# Shaping a minibinder for a bacterial DUF5615 domain-containing protein

The target, a DUF5615 domain-containing protein: MRLLIDAQLSGRRIARPLLLDGHDVLALSDRPDLDGLADPGVLALAVAEDRILVTRNSRDFSPLLREWAEAGRAHAGCVLIWTFRGSDYGPIIEGLRRLLAERPEQSAWRDLTIAL

The starting binder, 85 residues long: DYHRVVEDVQVVDSDIRFRVIVEVDGNQLGIKIYDMDGNFLALKFKRLTGDPKRFEATAEFSHEGNRYTAVIRQTGDTITIDIYQ

Computed backbone of the complex, before any changes:
């Protein structure tokens, strides 16, 4: 599965286990050339690269997802980490593994936003 | 026109319930799904392309390792919500 991990989530602690599972993961925390990308740019990058966006920033991304839908623009899927702190690495990793296994086809994530 | 429904929906052939919030604002559809403890499970926003008083839309979500599909239908002033596992 193709993923984009938002900069506020650890690439080493979260993205690397998913990479070892065989997923194609872009972790913004590991890309200093993309540091400072604003939330609309993060969503646009995820869509342009056909990646499921994973973020803890539900308060900022929820309104963006609404604006994208209002403009008739599709997105490639989103996981909003709602109940875990960013340091809850184990539960986040296991939750992501479960969600990805339930929907193993990339296209099944189009316009789908799931909380974790 | 703005229309909002909050409904606790029992999954077909199950005792499990989810809270579904549906908002229709002109041609803009919003669906939010919660478990009965108030935990947020999923959202979907969609621009309706036809008659906003006659549509069918789906929102998929997951809970405790199971996949569910919410089906939202509007016919006139009535919104119905069904959930299938």
């Amino acid at each position: 599965m193709r993923l984009l991990i938002d900069a506020q989530l650890s690439g080493r602690r979260i993205a690397r286990p998913l990479l070892l599972d065989g997923h194609d993961v872009l972790a913004l925390s590991d890309r200093p050339d993309l540091d400072g990308l604003a939330d609309p740019g993060v969503l646009a990058l995820a869509v342009a690269e056909d990646r499921i966006l994973v973020t803890r920033n539900s308060r900022d991304f929820s309104p963006l997802l609404r604006e994208w839908a209002e403009a008739g623009r599709a997105h490639a899927g989103c996981v909003l980490i709602w109940t875990f702190r960013g340091s809850d690495y184990g539960p986040i990793i296991e939750g992501l593994r479960r969600l990805l296994a339930e929907r193993p086809e990339q296209s099944a994530w189009r316009d789908l936003t799931i909380a974790l | 026109d703005y229309h909002r429904v909050v409904e606790d929906v029992q999954v077909v052939d199950s005792d499990i319930r989810f809270r579904v919030i549906v908002e229709v604002d002109g041609n803009q559809l919003g669906i939010k799904i919660y478990d009965m403890d108030g935990n947020f499970l999923a959202l979907k926003f969609k621009r309706l392309t036809g008659d906003p008083k006659r549509f069918e839309a789906t929102a998929e979500f997951s809970h405790e390792g199971n996949r569910y599909t919410a089906v939202i239908r509007q016919t006139g002033d009535t919104i119905t919500i069904d959930i299938y596992q």

The binder's fourth strand pairs with a target strand through backbone hydrogen bonds to Thr113 and Ala115, near the target's Trp82. The site also includes a target helix bearing Leu65, Arg66 and Glu70, and the oppositely charged neighbors Glu102 and Arg103. All structures and outcomes here come from comparing computer predictions, not from measurement.

## Asparagine in place of Gly65

The binder's Gly65 sits in a loop and grazes the target's Glu102. What does asparagine do here?

The design is disfavored by the calculation and set aside. Asn65 cannot be placed reliably, so contacts offer no explanation, though the loop may need glycine's flexibility.

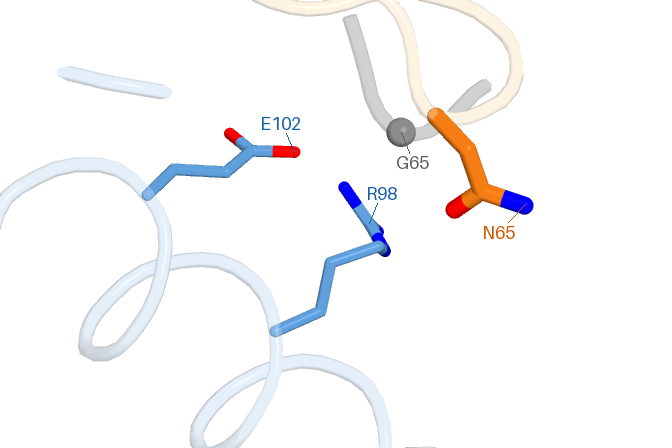
Asparagine (orange) in place of Gly65 (gray), with the target's Arg98 and Glu102 (blue). Dashes in these pictures mark polar contacts in a single prediction; a bond that most other predictions lack is treated as absent in the text.

## Methionine in place of Leu43

On the binder's fourth strand, Leu43 rests against the target's Thr113 and shares a backbone hydrogen bond with it. How does methionine compare?

It comes out ahead in the prediction and becomes the current lead. Met43 keeps both interactions and also reaches the target's Ser62, suggesting that a longer, flexible side chain fills this space better.

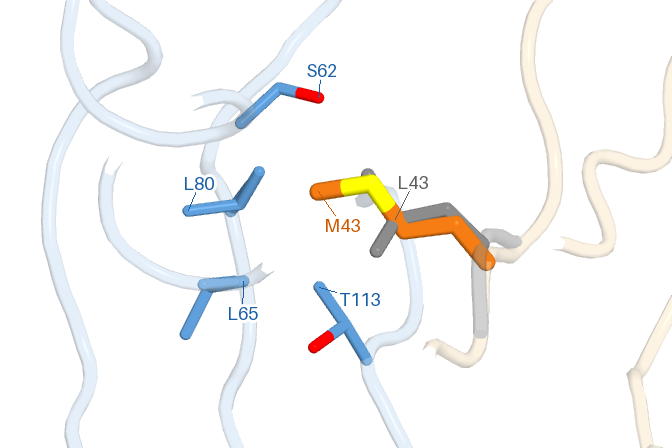
Methionine in place of Leu43, with the target's Ser62, Leu65, Leu80 and Thr113.

## Glutamine in place of Glu23, leucine in place of Lys46

The binder's Glu23, on the second strand, brushes the target's Arg66, while Lys46, on the fourth, brushes Ala69. What if both lose their charge?

The prediction is about level, and the current lead stays. Gln23 finds no lasting partner, while Leu46 meets the target's Asp111. The mutations may be neutral individually or may cancel.

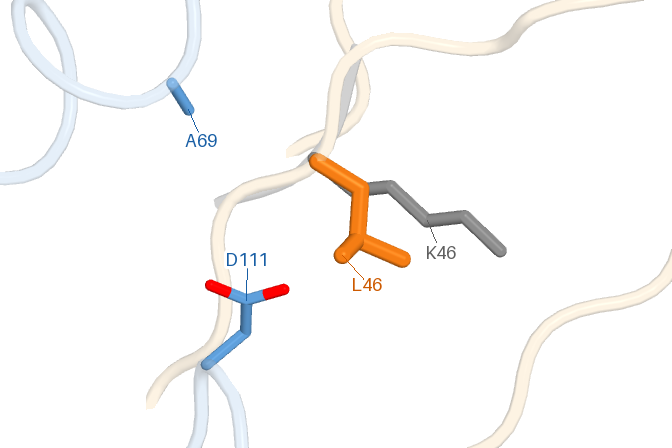
Leucine in place of Lys46, with the target's Ala69 and Asp111.

## Valine in place of Arg67

Arg67, on the binder's sixth strand, lies against the target's Glu102 and Arg103 and hydrogen-bonds to the Glu102 backbone. How does valine fare?

The calculation favors it, and the mutation is kept. Val67 still touches Glu102, although the backbone bond goes, as do hydrogen bonds from the binder's Phe61 and Ser62 to Arg103. Removing a positive charge beside Arg103 probably outweighs these losses.

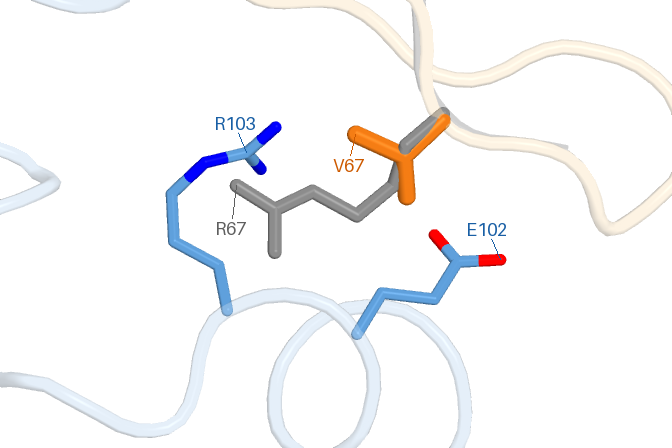
Valine in place of Arg67, with the target's Glu102 and Arg103.

## Tryptophan in place of Arg47

From the binder's fourth strand, Arg47 hydrogen-bonds to the backbone of the target's Glu70. What happens with tryptophan?

This design comes out far behind and is dropped. Trp47 leans on Glu70 without the hydrogen bond. Elsewhere, the binder's Gln28 bonds to the target's Arg66 backbone and Phe45 reaches the target's Ser62, but these gains apparently cannot replace arginine's polar grip on the helix.

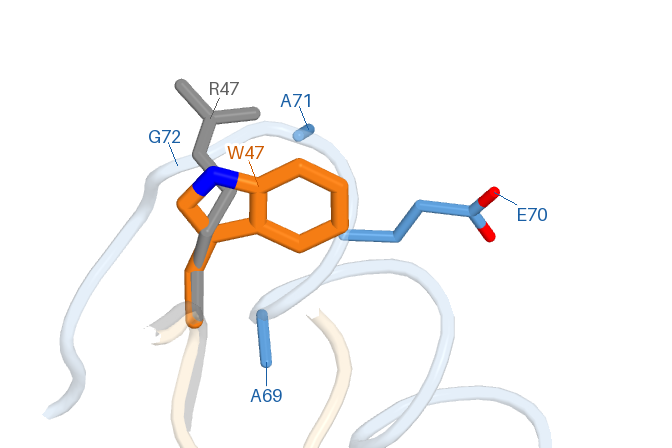
Tryptophan in place of Arg47, with the target's Ala69, Glu70, Ala71 and Gly72.

## Threonine in place of Glu60

Glu60, on the binder's fifth strand, forms a salt bridge with the target's Arg103. Where does threonine leave the design?

It comes out ahead and is the new current lead. Thr60 hydrogen-bonds to Arg103, while the binder's Glu23 loses a salt bridge to the target's Arg66. The contacts alone do not explain the gain; threonine's preference for strands may contribute.

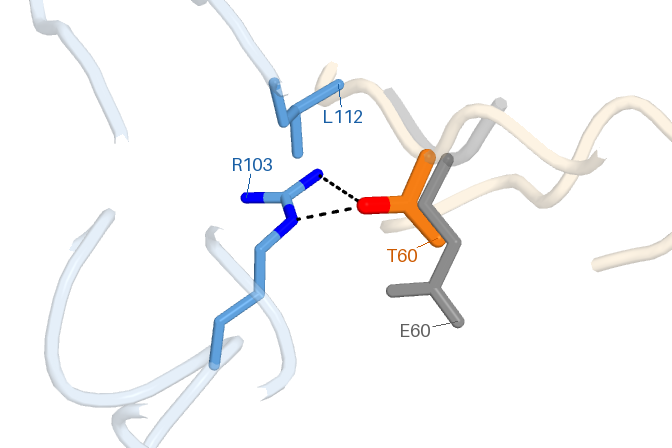
Threonine in place of Glu60, with the target's Arg103 and Leu112.

## Tryptophan in place of Phe40

The binder's loop residue Phe40 nestles against the target's Trp82 and Ala115. Does a larger ring change things?

The calculation has no real preference, so Phe40 stays. Trp40 additionally touches the target's Leu80, Thr113 and Ile114, and the binder's Glu23 regains its salt bridge. Phenylalanine may already supply what this patch needs.

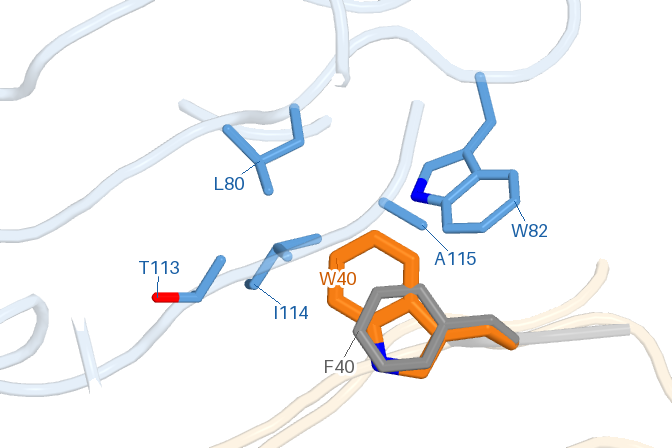
Tryptophan in place of Phe40, with the target's Leu80, Trp82, Thr113, Ile114 and Ala115.

## Asparagine in place of Phe45

Phe45, on the binder's fourth strand, presses against the target's Leu65 and Arg66. How does a small polar side chain compare?

It is strongly disfavored and is not kept. Asn45 touches only Arg66. The binder's Met43 now reaches Leu65 and its Lys32 no longer sits near the like-charged Arg66, yet neither seems to compensate for the missing hydrophobic ring.

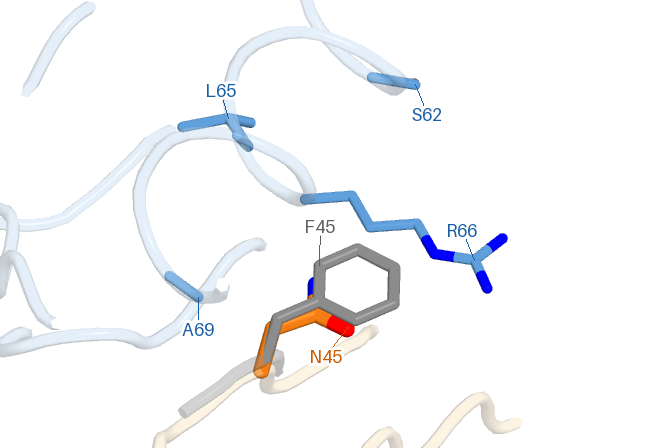
Asparagine in place of Phe45, with the target's Ser62, Leu65, Arg66 and Ala69.

## Glutamate in place of Phe45

What if the same binder ring, lying on the target's Leu65 and Arg66, gives way to a negative charge?

This design also falls far behind, and Phe45 remains. Glu45 touches Arg66 without forming a salt bridge, and the binder's Met43 loses the target's Ser62. Both polar replacements give up the ring's contact with Leu65, pointing to a need for nonpolar bulk.

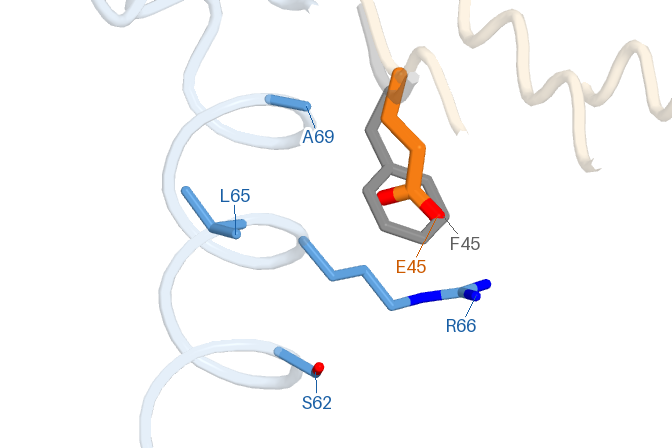
Glutamate in place of Phe45, with the target's Ser62, Leu65, Arg66 and Ala69.

## Valine in place of Gln28

Gln28, on the binder's third strand, contacts the target's Glu70. What is the effect of valine?

The design is favored and takes over as the current lead. Val28 touches the target's Arg66 as well as Glu70. In the binder, Asp25 gains a salt bridge with Arg66, Lys32 no longer sits near that arginine, and Met43 reaches the target's Leu65. A compact, strand-friendly residue may let the sheet settle against the helix.

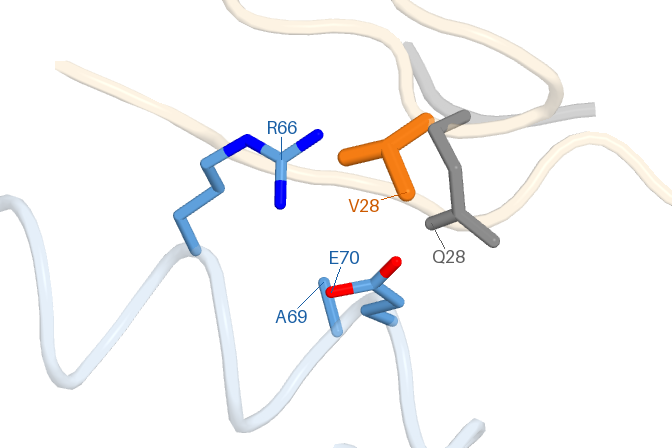
Valine in place of Gln28, with the target's Arg66, Ala69 and Glu70.

## Histidine in place of Lys44

Lys44, on the binder's fourth strand, lies along the target's Asp111. How does histidine do?

It comes out behind and is discarded. His44 shifts to the target's Leu112, which the binder's Thr60 also meets, and the binder's Phe61 and Ser62 regain hydrogen bonds to the target's Arg103. A positive charge near Asp111 may matter more than these additions.

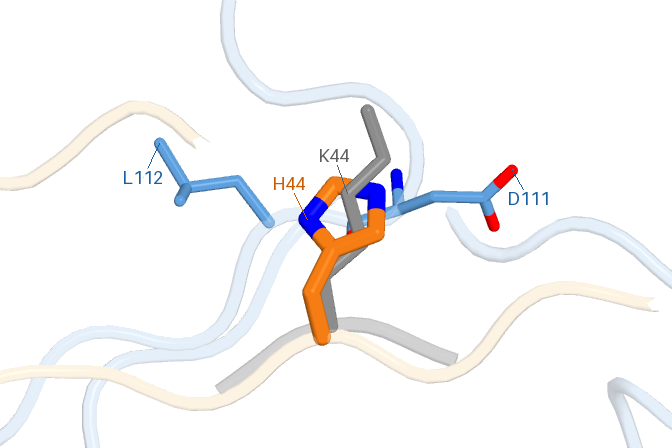
Histidine in place of Lys44, with the target's Asp111 and Leu112.

## Glutamate in place of Lys46

The binder's Lys46 skims the target's Ala69. Does reversing its charge matter?

The result is roughly a tie, leaving the current lead unchanged. Glu46 makes the same faint contact, and the binder's Glu23 recovers its salt bridge with the target's Arg66. Position 46 appears peripheral.

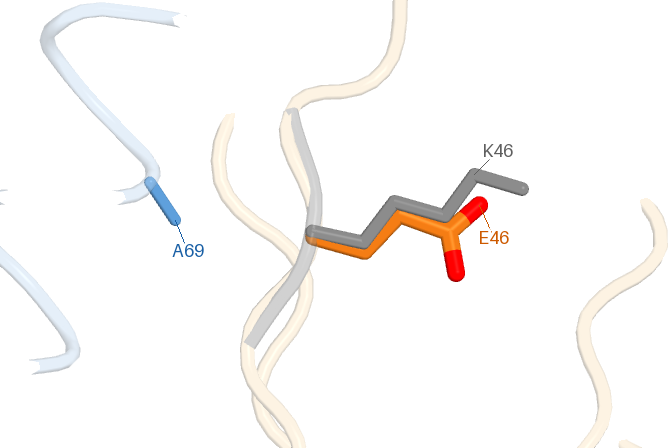
Glutamate in place of Lys46, with the target's Ala69.

## Tyrosine in place of His63

His63, on the binder's fifth strand, has no consistent partner on the target. What does tyrosine bring?

The prediction hardly moves, and His63 stays. Tyr63 finds no regular partner either, which probably explains the indifference.

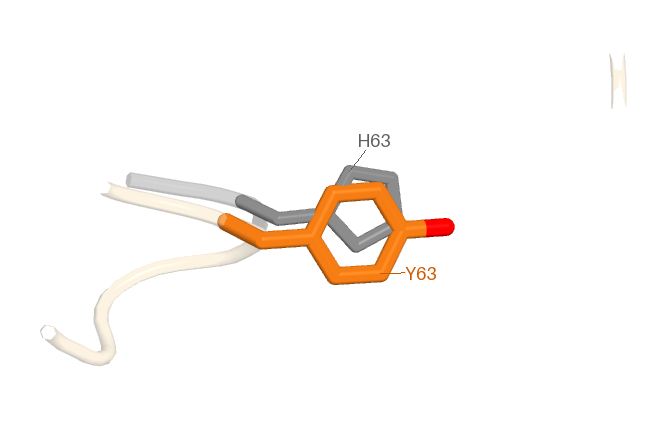
Tyrosine in place of His63, with no target residue near enough to draw.

## Proline in place of Asp25

On the binder's second strand, Asp25 sits against the target's Arg66 in a salt bridge. How does proline fare?

The calculation disfavors it, so Asp25 is retained. Pro25 makes no lasting contact, and the binder's Val28 also loses Arg66. The cost may come from those losses or from proline's poor fit in a strand.

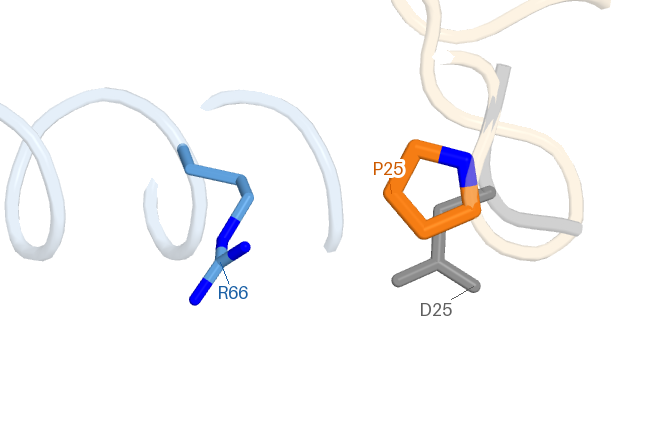
Proline in place of Asp25, with the target's Arg66.

## Aspartate in place of Val67

The binder's Val67 rests on the target's Glu102. What happens with aspartate, similar in size but charged?

It comes out behind, and valine stays. Asp67 puts a negative charge beside Glu102, where arginine earlier put a positive one beside the target's Arg103. Either sign probably meets repulsion here.

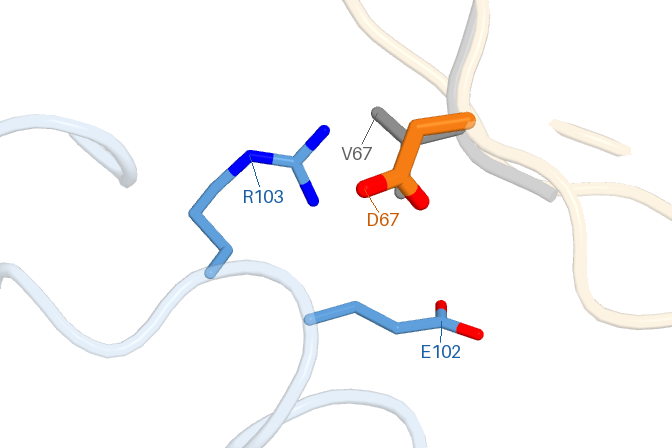
Aspartate in place of Val67, with the target's Glu102 and Arg103.

## Tyrosine in place of Lys44, serine in place of Lys46

These fourth-strand binder lysines touch the target's Asp111 and, faintly, Ala69, respectively. What follows from replacing both?

The pair is disfavored and left out. Tyr44 still meets Asp111, while Ser46 grazes Ala69 and Asp111. The binder's Asp25 and Val28 lose their hold on the target's Arg66. Lost charge at position 44 would fit the histidine result, but this design cannot separate the two mutations.

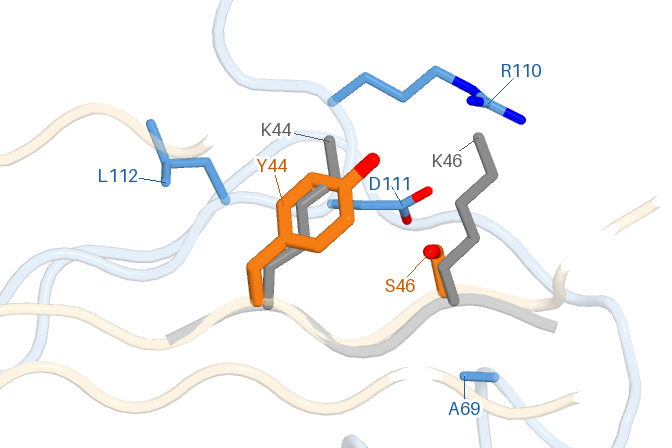
Tyrosine in place of Lys44 and serine in place of Lys46, with the target's Ala69, Arg110, Asp111 and Leu112.

## Lysine in place of Thr49, alanine in place of Phe61

The binder's Thr49, in a loop, has no regular target partner, and its Phe61, on the fifth strand, just brushes the target's Arg103. How do these mutations do together?

They come out ahead, and both are kept. Lys49 makes no lasting contact, and Ala61 lightly touches the target's Arg103 and Ile114. The binder's Ser62 hydrogen-bonds to Arg103, which its Val67 now touches too. At the target's Arg66, the binder's Glu23 takes over the salt bridge from Asp25, and Val28 loses contact. The benefit may be indirect, and neither mutation can be credited alone.

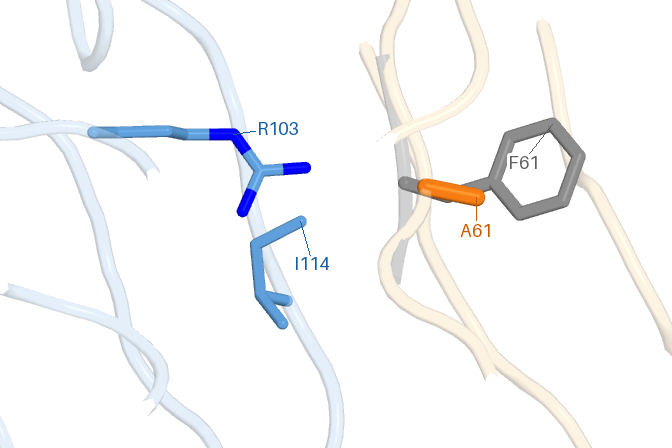
Alanine in place of Phe61, with the target's Arg103 and Ile114.

## The resulting design and what the target wants

This last design is the best overall, far ahead of the start and with a confidently predicted interface. It carries Val28, Met43, Lys49, Thr60, Ala61 and Val67.

Its sequence: DYHRVVEDVQVVDSDIRFRVIVEVDGNVLGIKIYDMDGNFLAMKFKRLKGDPKRFEATATASHEGNVYTAVIRQTGDTITIDIYQ

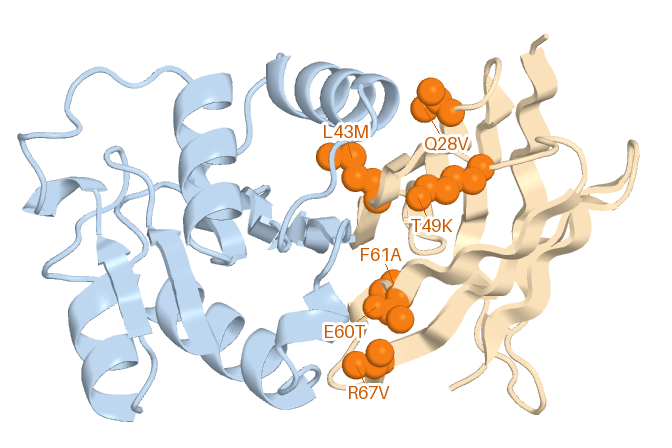
The final complex, with the target pale blue, the binder pale orange and side chains that differ from the start as orange spheres.

The predictions favor a binder whose positions 41 and 43 pair backbone to backbone with the target's Ala115 and Thr113. Around that pairing they favor nonpolar binder side chains: an aromatic ring at 40, methionine at 43 and especially phenylalanine at 45, against the target's Leu65 and Arg66. Arginine at binder position 47, bonded to the target's Glu70 backbone, appears similarly important.

Elsewhere on the binder, the calculation prefers valine at 28, lysine at 44, threonine at 60 and an uncharged valine at 67, beside the target's Glu102 and Arg103. Binder positions 46 and 63 appear tolerant. The predictions argue against polar replacements at 45, tryptophan at 47, either charge at 67, proline at 25 and asparagine for the loop glycine at 65. Extra contacts alone do not reliably improve predicted binding.